Substitutions in a minibinder against a Burkholderia PemK/MazF family toxin

The starting design is an 87-residue minibinder that lays a strand of its β-sheet alongside a strand of the target, a PemK/MazF family toxin from a Burkholderia type II toxin-antitoxin system. All structures and effects described here come from a prediction model, and real binding may differ.

Target sequence: MTMINWWESVARGDIVWCWFPNVPSMDRPAKPRPAFVMKVYPPVNDYSGNRVMVAYGTSKTTMRYPWDVIISPYVWVDTGLATVTRFDFTQRVAMPFTDQWFAVPDWNSRATTPILGRAPIDDPAFAADLTRAIGAGSAKMKADDAAAAAKAASSGSS

Starting design: MKRKTKRYRAEDFNGRPTIVTVFYTIDEETGEISNVWVRARDADGDIVYLYIPDVKTLDELYEKLKYFREGYIYFRLDEPIEEVEID

Predicted starting complex, target first:
Amino acid sequence: MTMINWWESVARGDIVWCWFPNVPSMDRPAKPRPAFVMKVYPPVNDYSGNRVMVAYGTSKTTMRYPWDVIISPYVWVDTGLATVTRFDFTQRVAMPFTDQWFAVPDWNSRATTPILGRAPIDDPAFAADLTRAIGAGSAKMKADDAAAAAKAASSGSS
Amino acid sequence: MKRKTKRYRAEDFNGRPTIVTVFYTIDEETGEISNVWVRARDADGDIVYLYIPDVKTLDELYEKLKYFREGYIYFRLDEPIEEVEID
């Protein structure tokens, strides 16, 4: 039996337990939360492990923006989520998949990895929803950049 | 300790103009920095907030970021645009 380092097995579509920084200040959070793995970047060196891009997860689901995906663990049983969760694709962070930024959930005595479960990324309706949310998130982030650039130009030149 | 944001004009993976934003906490008495992140585009063009480990001073940070290449994220910094404090 081959021992697989769980830190190396993370994949797009995984839901992970994450010390997700507070966007946009990037301050360290008071508690971990679920996050959606968007991409896995290759390691910088043999000892660094993969870097993962994750999107913010929250149990606050009364807000519904074009860049959000809502996942219900009562519909999708393999997610490992405790409750209906909104993932916000304007909040995307990347860091090494290590215990600095990821945690084994302490509320599950049998858990051995930060990986809670998987989102239904192969489901066509979910995949379409995800594509829409990522695109809307990218558009929002680009609009924020354009607004910041316009503000800087008018302050500096006026 | 203060939390700072600094924006730079830069060139992305394809040599195209882009903006890179740098976030750090600084102890203004010692000049030491911590909790360093950049907001930049990856090779696919997706904007991400990337953690930058093991940087203690602004000079070290600038040297690390001026020709940045780590995995699918790389850019070349040019001139700063503005510095803003984050609440």

Binder Tyr49 and Tyr51 form backbone hydrogen bonds with the target's Arg92 and Ala94, and binder Trp37 lies against the target's Pro21, Met26, Val93, Met95 and Trp101. Binder Asp42, Asp44 and Asp46 gather around target Lys39. Each variant is made from, and compared with, the best design so far, called the template.

The first variant combines Arg7→Lys, at a strand residue grazing the target's Asp145 and Ala148, with Glu70→Gly, at a loop residue that touches target Val44 and forms a salt bridge with target Arg51. Predicted affinity is essentially unchanged. Neither new residue keeps a steady contact, suggesting that this salt bridge is dispensable.

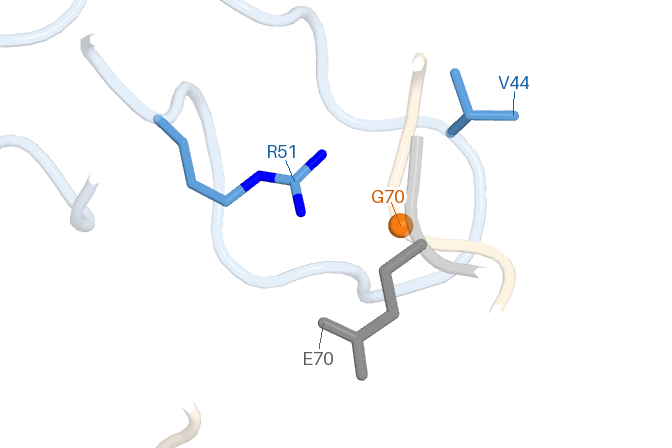
Glu70→Gly, with the old side chain in gray, the new residue in orange and the target's Val44 and Arg51 in blue. Here and below, any dashes link polar atoms that lie close in one sampled model; only those that persist from model to model count as bonds in the text.

Asp46→Asn alters a partner of target Lys39, and Glu70→Tyr accompanies it. Predicted affinity decreases. Asn46 hydrogen-bonds to target Ser138, while Tyr70 lies against the target's Val44, Tyr47 and Arg51. Both salt bridges are gone. Since glycine is tolerated at 70, the lost charge at 46 or the tyrosine's bulk is the likelier cause.

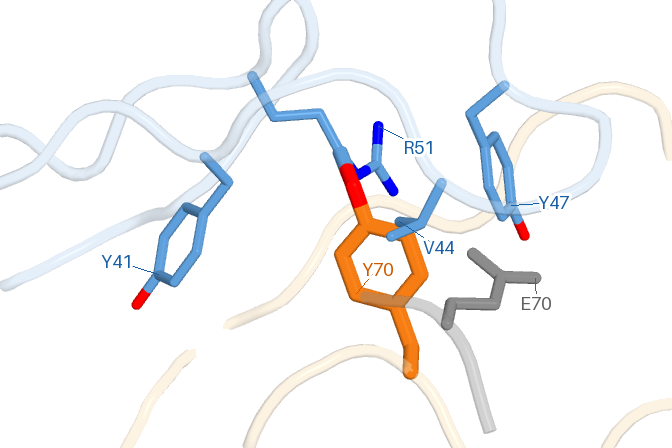
Glu70→Tyr beside the target's Tyr41, Val44, Tyr47 and Arg51.

Arg7→Lys returns with Trp37→Ser at the hydrophobic patch, Asp42→Trp beside the target's Lys39 and Tyr41, and Ile86→Tyr at a position without steady contact. Predicted affinity decreases sharply, and the binder can no longer be placed with confidence. Losing the large ring at 37 or the acid at 42 could each be responsible.

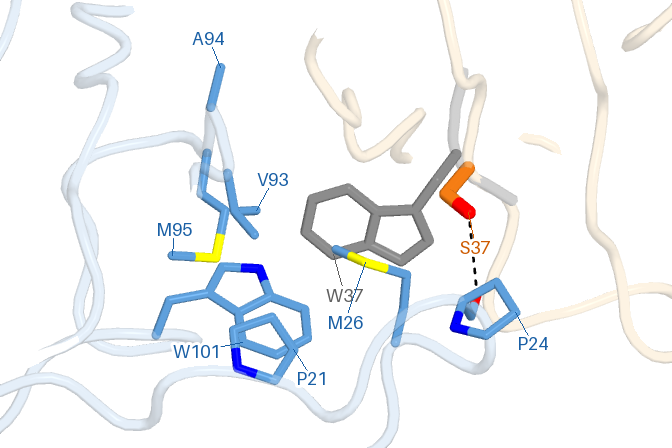
Trp37→Ser at the patch that includes the target's Pro21, Met26, Val93, Met95 and Trp101.

Arg41→Val replaces a strand residue close to target Lys142, and Glu70→Asp shortens the acid paired with target Arg51. Predicted affinity increases, and this variant becomes the template. Val41 has no steady contact, and Asp70 keeps the salt bridge. Relief of repulsion between positive charges is a plausible reason, although the shorter acid may contribute.

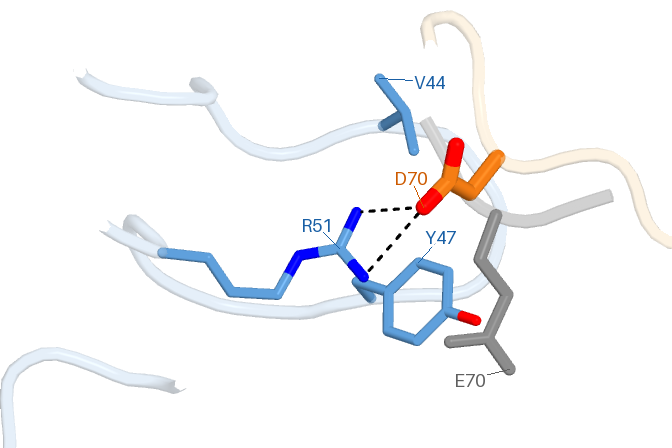
Glu70→Asp near the target's Val44, Tyr47 and Arg51.

Phe23→Met changes a residue resting on target Met26, while Tyr51→Phe alters a ring that touches the target's Met95, Gln100 and Trp101 and hydrogen-bonds to Gln100. Predicted affinity holds steady. Met23 only brushes the target, and Phe51 retains the packing and backbone pairing, so the tyrosine hydroxyl appears unnecessary.

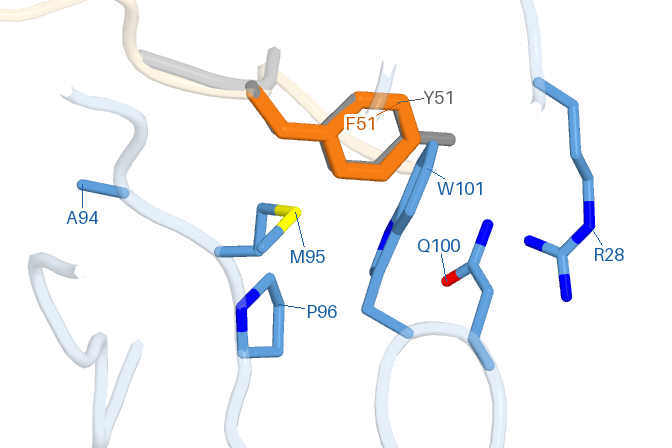
Tyr51→Phe among the target's Ala94, Met95, Pro96, Gln100 and Trp101.

Arg7→Asn alone replaces a side chain that now just reaches target Ala148. The result is a decrease in predicted affinity. Asn7 has no steady contact, but so small a loss explains little. Given the earlier tolerance of lysine, a long, positive side chain may suit the vicinity of target Asp145, or asparagine may suit the strand poorly.

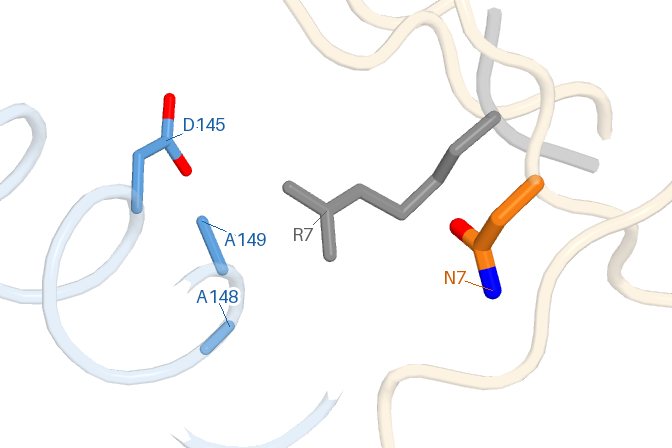
Arg7→Asn opposite the target's Asp145, Ala148 and Ala149.

Arg3→Thr affects contacts with the target's Ser25, Met26 and Asp27, and Trp37→Ala affects the hydrophobic patch. They come with Asp70→Val and Gly71→Phe, in the loop by the target's Arg51 and Val44. Predicted affinity decreases greatly, and the binder shifts. Thr3 and Val70 scarcely reach the target, Phe71 meets target Arg51, and Ala37 retains only target Met26. Both variants lacking Trp37 fare badly, which implicates it without isolating it.

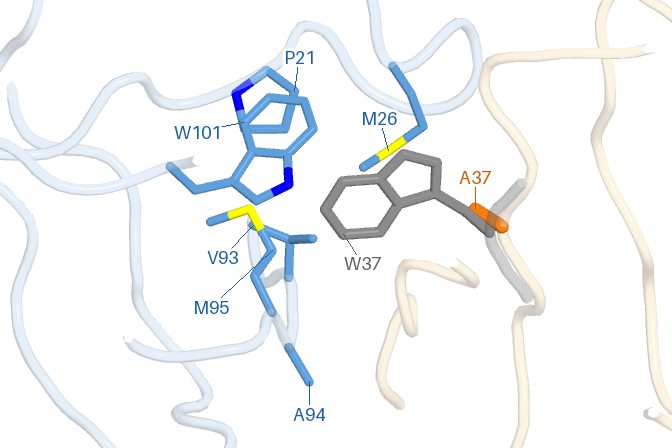
Trp37→Ala facing the target's Pro21, Met26, Val93, Met95 and Trp101.

Leu50→Ile changes a residue of the pairing strand that rests on target Ala94. No clear change in predicted affinity follows. Ile50 touches the target's Arg51 and Ala94 only lightly, so close packing here seems to matter little.

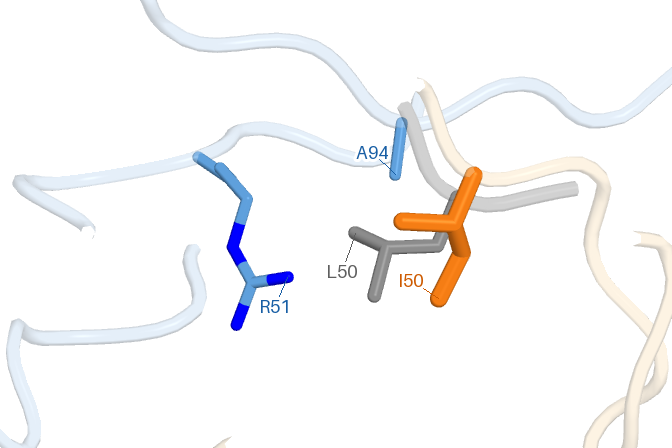
Leu50→Ile beside the target's Arg51 and Ala94.

Tyr72→Ile replaces a loop ring lying on the target's Tyr41, Pro42 and Val44. With this single substitution, predicted affinity increases, giving a new template. Ile72 sits against the target's Tyr41 and Arg51, where a compact aliphatic side chain may fit more easily than a ring.

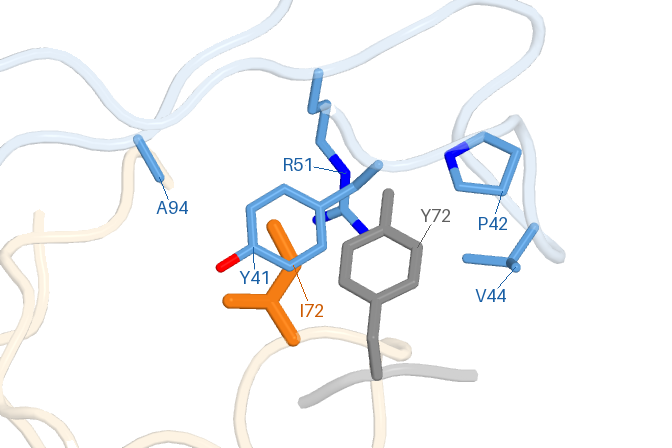
Tyr72→Ile among the target's Tyr41, Pro42, Val44 and Arg51.

Ile72→Val shortens that side chain, together with Arg69→Phe at a residue skimming target Asn45. Predicted affinity stays level. Neither new residue makes steady contact, so the earlier gain may owe more to removing the tyrosine than to isoleucine's own packing.

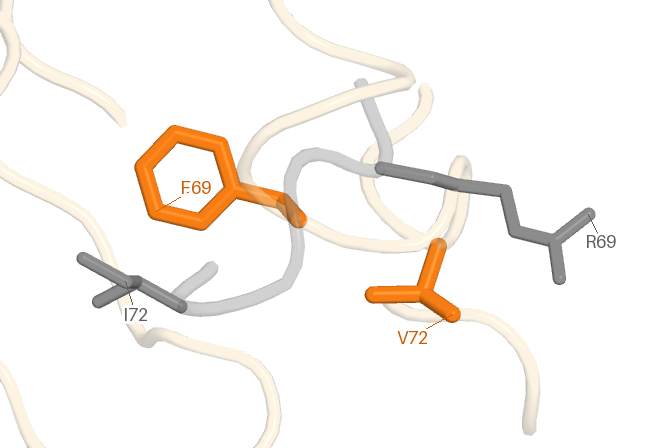
Ile72→Val and Arg69→Phe, with the old binder laid onto the new pose and no target residue close enough to draw.

Phe23→Tyr, on target Met26, is paired with Ile33→Val, which has no regular target partner. The pair leaves predicted affinity much as it was. Tyr23 preserves the contact, so this position apparently has room for a hydroxyl.

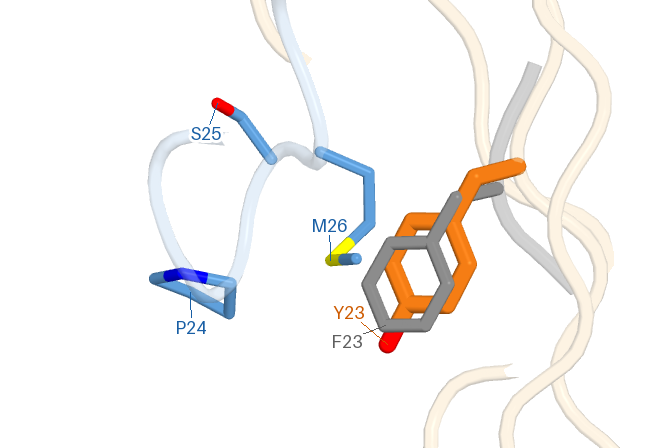
Phe23→Tyr by the target's Pro24, Ser25 and Met26.

Glu79→Lys reverses a charge at a strand position without steady contact. Predicted affinity is unaffected, probably because the lysine also stays clear of the target.

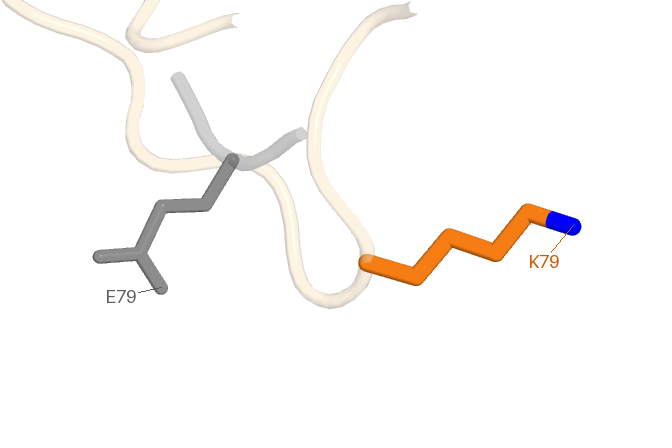
Glu79→Lys, with the old binder laid onto the new pose and no target residue within drawing range.

Arg3→His replaces the residue that binds the backbone of the target's Ser25 and Met26 and forms a salt bridge with its Asp27. It comes with Leu50→Ile, on target Ala94, and with Leu77→Ala and Pro80→Leu, neither in steady contact. Predicted affinity increases, and all four enter the template. His3 touches and hydrogen-bonds to target Asp27, Ile50 rests on target Ala94, and binder Ile19 now meets target Asp145. Leu50→Ile was neutral alone, and the others cannot be separated. Removing a proline may help the binder's last strand, since proline lacks the backbone NH used in sheet pairing.

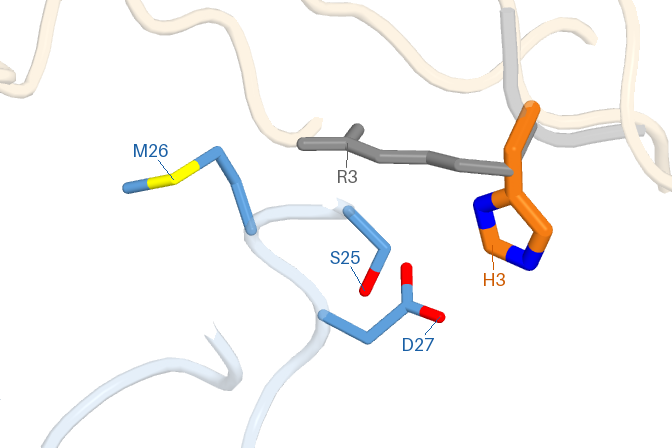
Arg3→His at the target's Ser25, Met26 and Asp27.

Ile19→Leu, against target Asp145, is combined with Asp78→Thr, which lacks a steady partner. There is little change in predicted affinity. Leu19 keeps the contact, as is reasonable for a side chain of equal size.

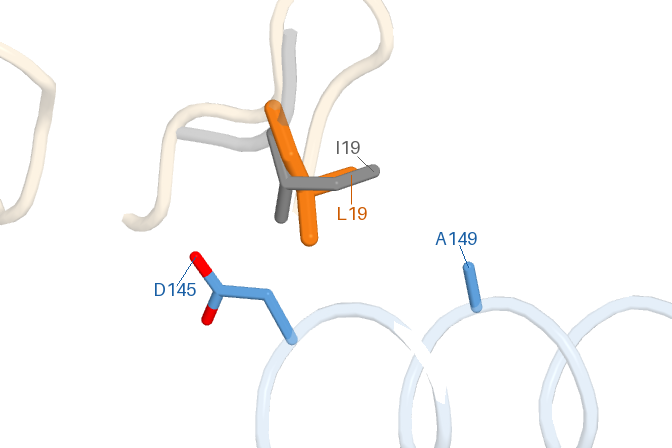
Ile19→Leu near the target's Asp145 and Ala149.

Ile47→Val trims a residue on the target's Met141 and Lys142, and Tyr51→Ala removes the ring from the target's Met95, Gln100 and Trp101. Predicted affinity decreases. Val47 keeps its partners, whereas Ala51 retains only the backbone pairing, and new polar contacts elsewhere do not compensate. Because phenylalanine is tolerated at 51, lost ring packing is the probable cause.

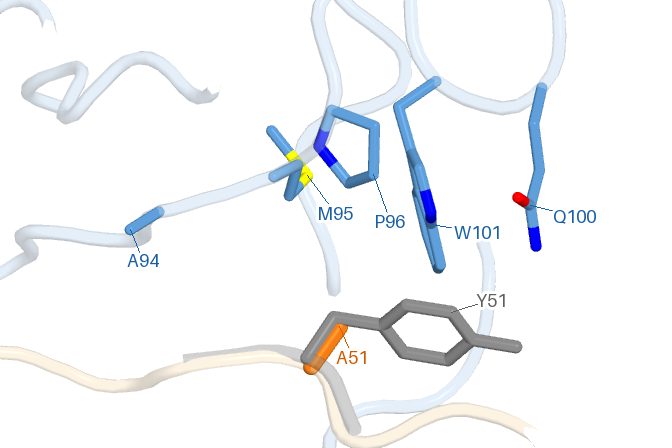
Tyr51→Ala opposite the target's Ala94, Met95, Gln100 and Trp101.

Arg16→Glu and Tyr62→Glu add negative charge at strand and helix positions that do not engage the target. Predicted affinity remains about the same, consistent with neither glutamate finding a partner.

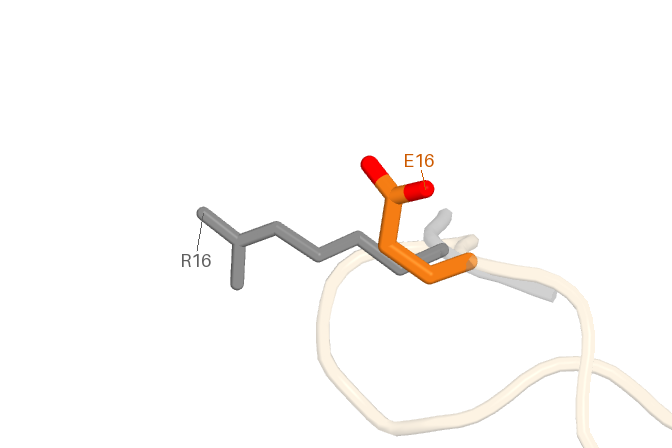
Arg16→Glu, with no target residue near enough to draw.

Ile19→Leu is also made alone, at the contact with target Asp145. Again predicted affinity hardly moves. The contact persists, suggesting that either branching pattern fits.

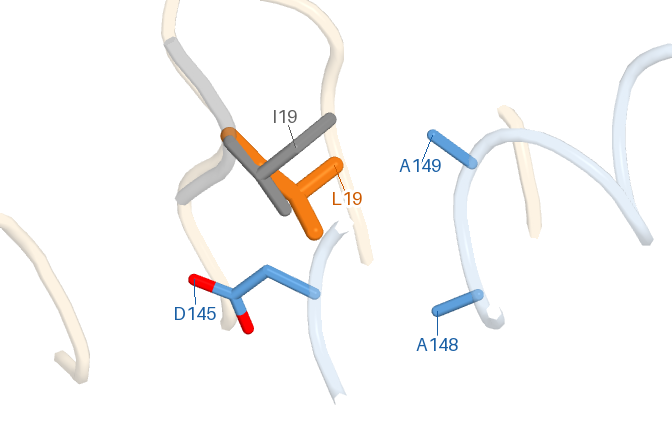
Ile19→Leu by the target's Asp145, Ala148 and Ala149.

Ala43→Leu enlarges a loop residue with no steady contact. Predicted affinity is similar to the template's, presumably because the leucine does not engage the target either.

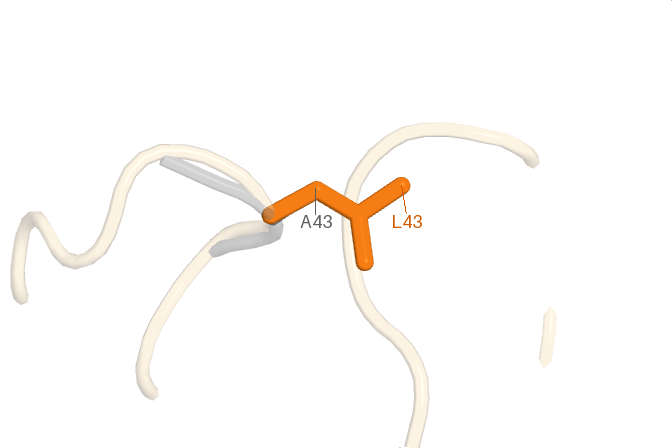
Ala43→Leu, with no target residue close enough to show.

The best design carries Arg3→His, Arg41→Val, Leu50→Ile, Glu70→Asp, Tyr72→Ile, Leu77→Ala and Pro80→Leu. Its predicted affinity is far above that of the starting design, and its interface is modelled with confidence.

Final design: MKHKTKRYRAEDFNGRPTIVTVFYTIDEETGEISNVWVRAVDADGDIVYIYIPDVKTLDELYEKLKYFRDGIIYFRADELIEEVEID

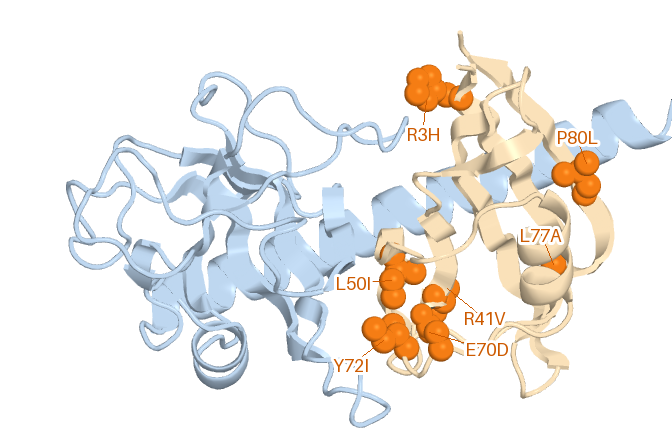
The final complex, with the target in pale blue, the binder in pale orange and side chains that differ from the start as orange spheres.

For this target, the predictions favor a binder strand that pairs through positions 49 and 51 with the target's Arg92 and Ala94, supported by large aromatic side chains. These are tryptophan at 37, over the patch around target Met26 and Trp101, and tyrosine or phenylalanine at 51. Variants with small residues at either position lose predicted affinity, though always alongside other substitutions. The predictions also favor keeping the acids at 42 and 46 near target Lys39, and arginine or lysine over asparagine at 7, near target Asp145.

At the edges, the favored binder residues are a compact aliphatic one at 72 rather than tyrosine and, less certainly, aspartate at 70 facing target Arg51 and histidine at 3 facing target Asp27. A positive charge at 41, beside target Lys142, appears best avoided. Positions 19, 23 and 50 accept similar hydrophobic residues, and charge changes away from the interface bring no predicted gain.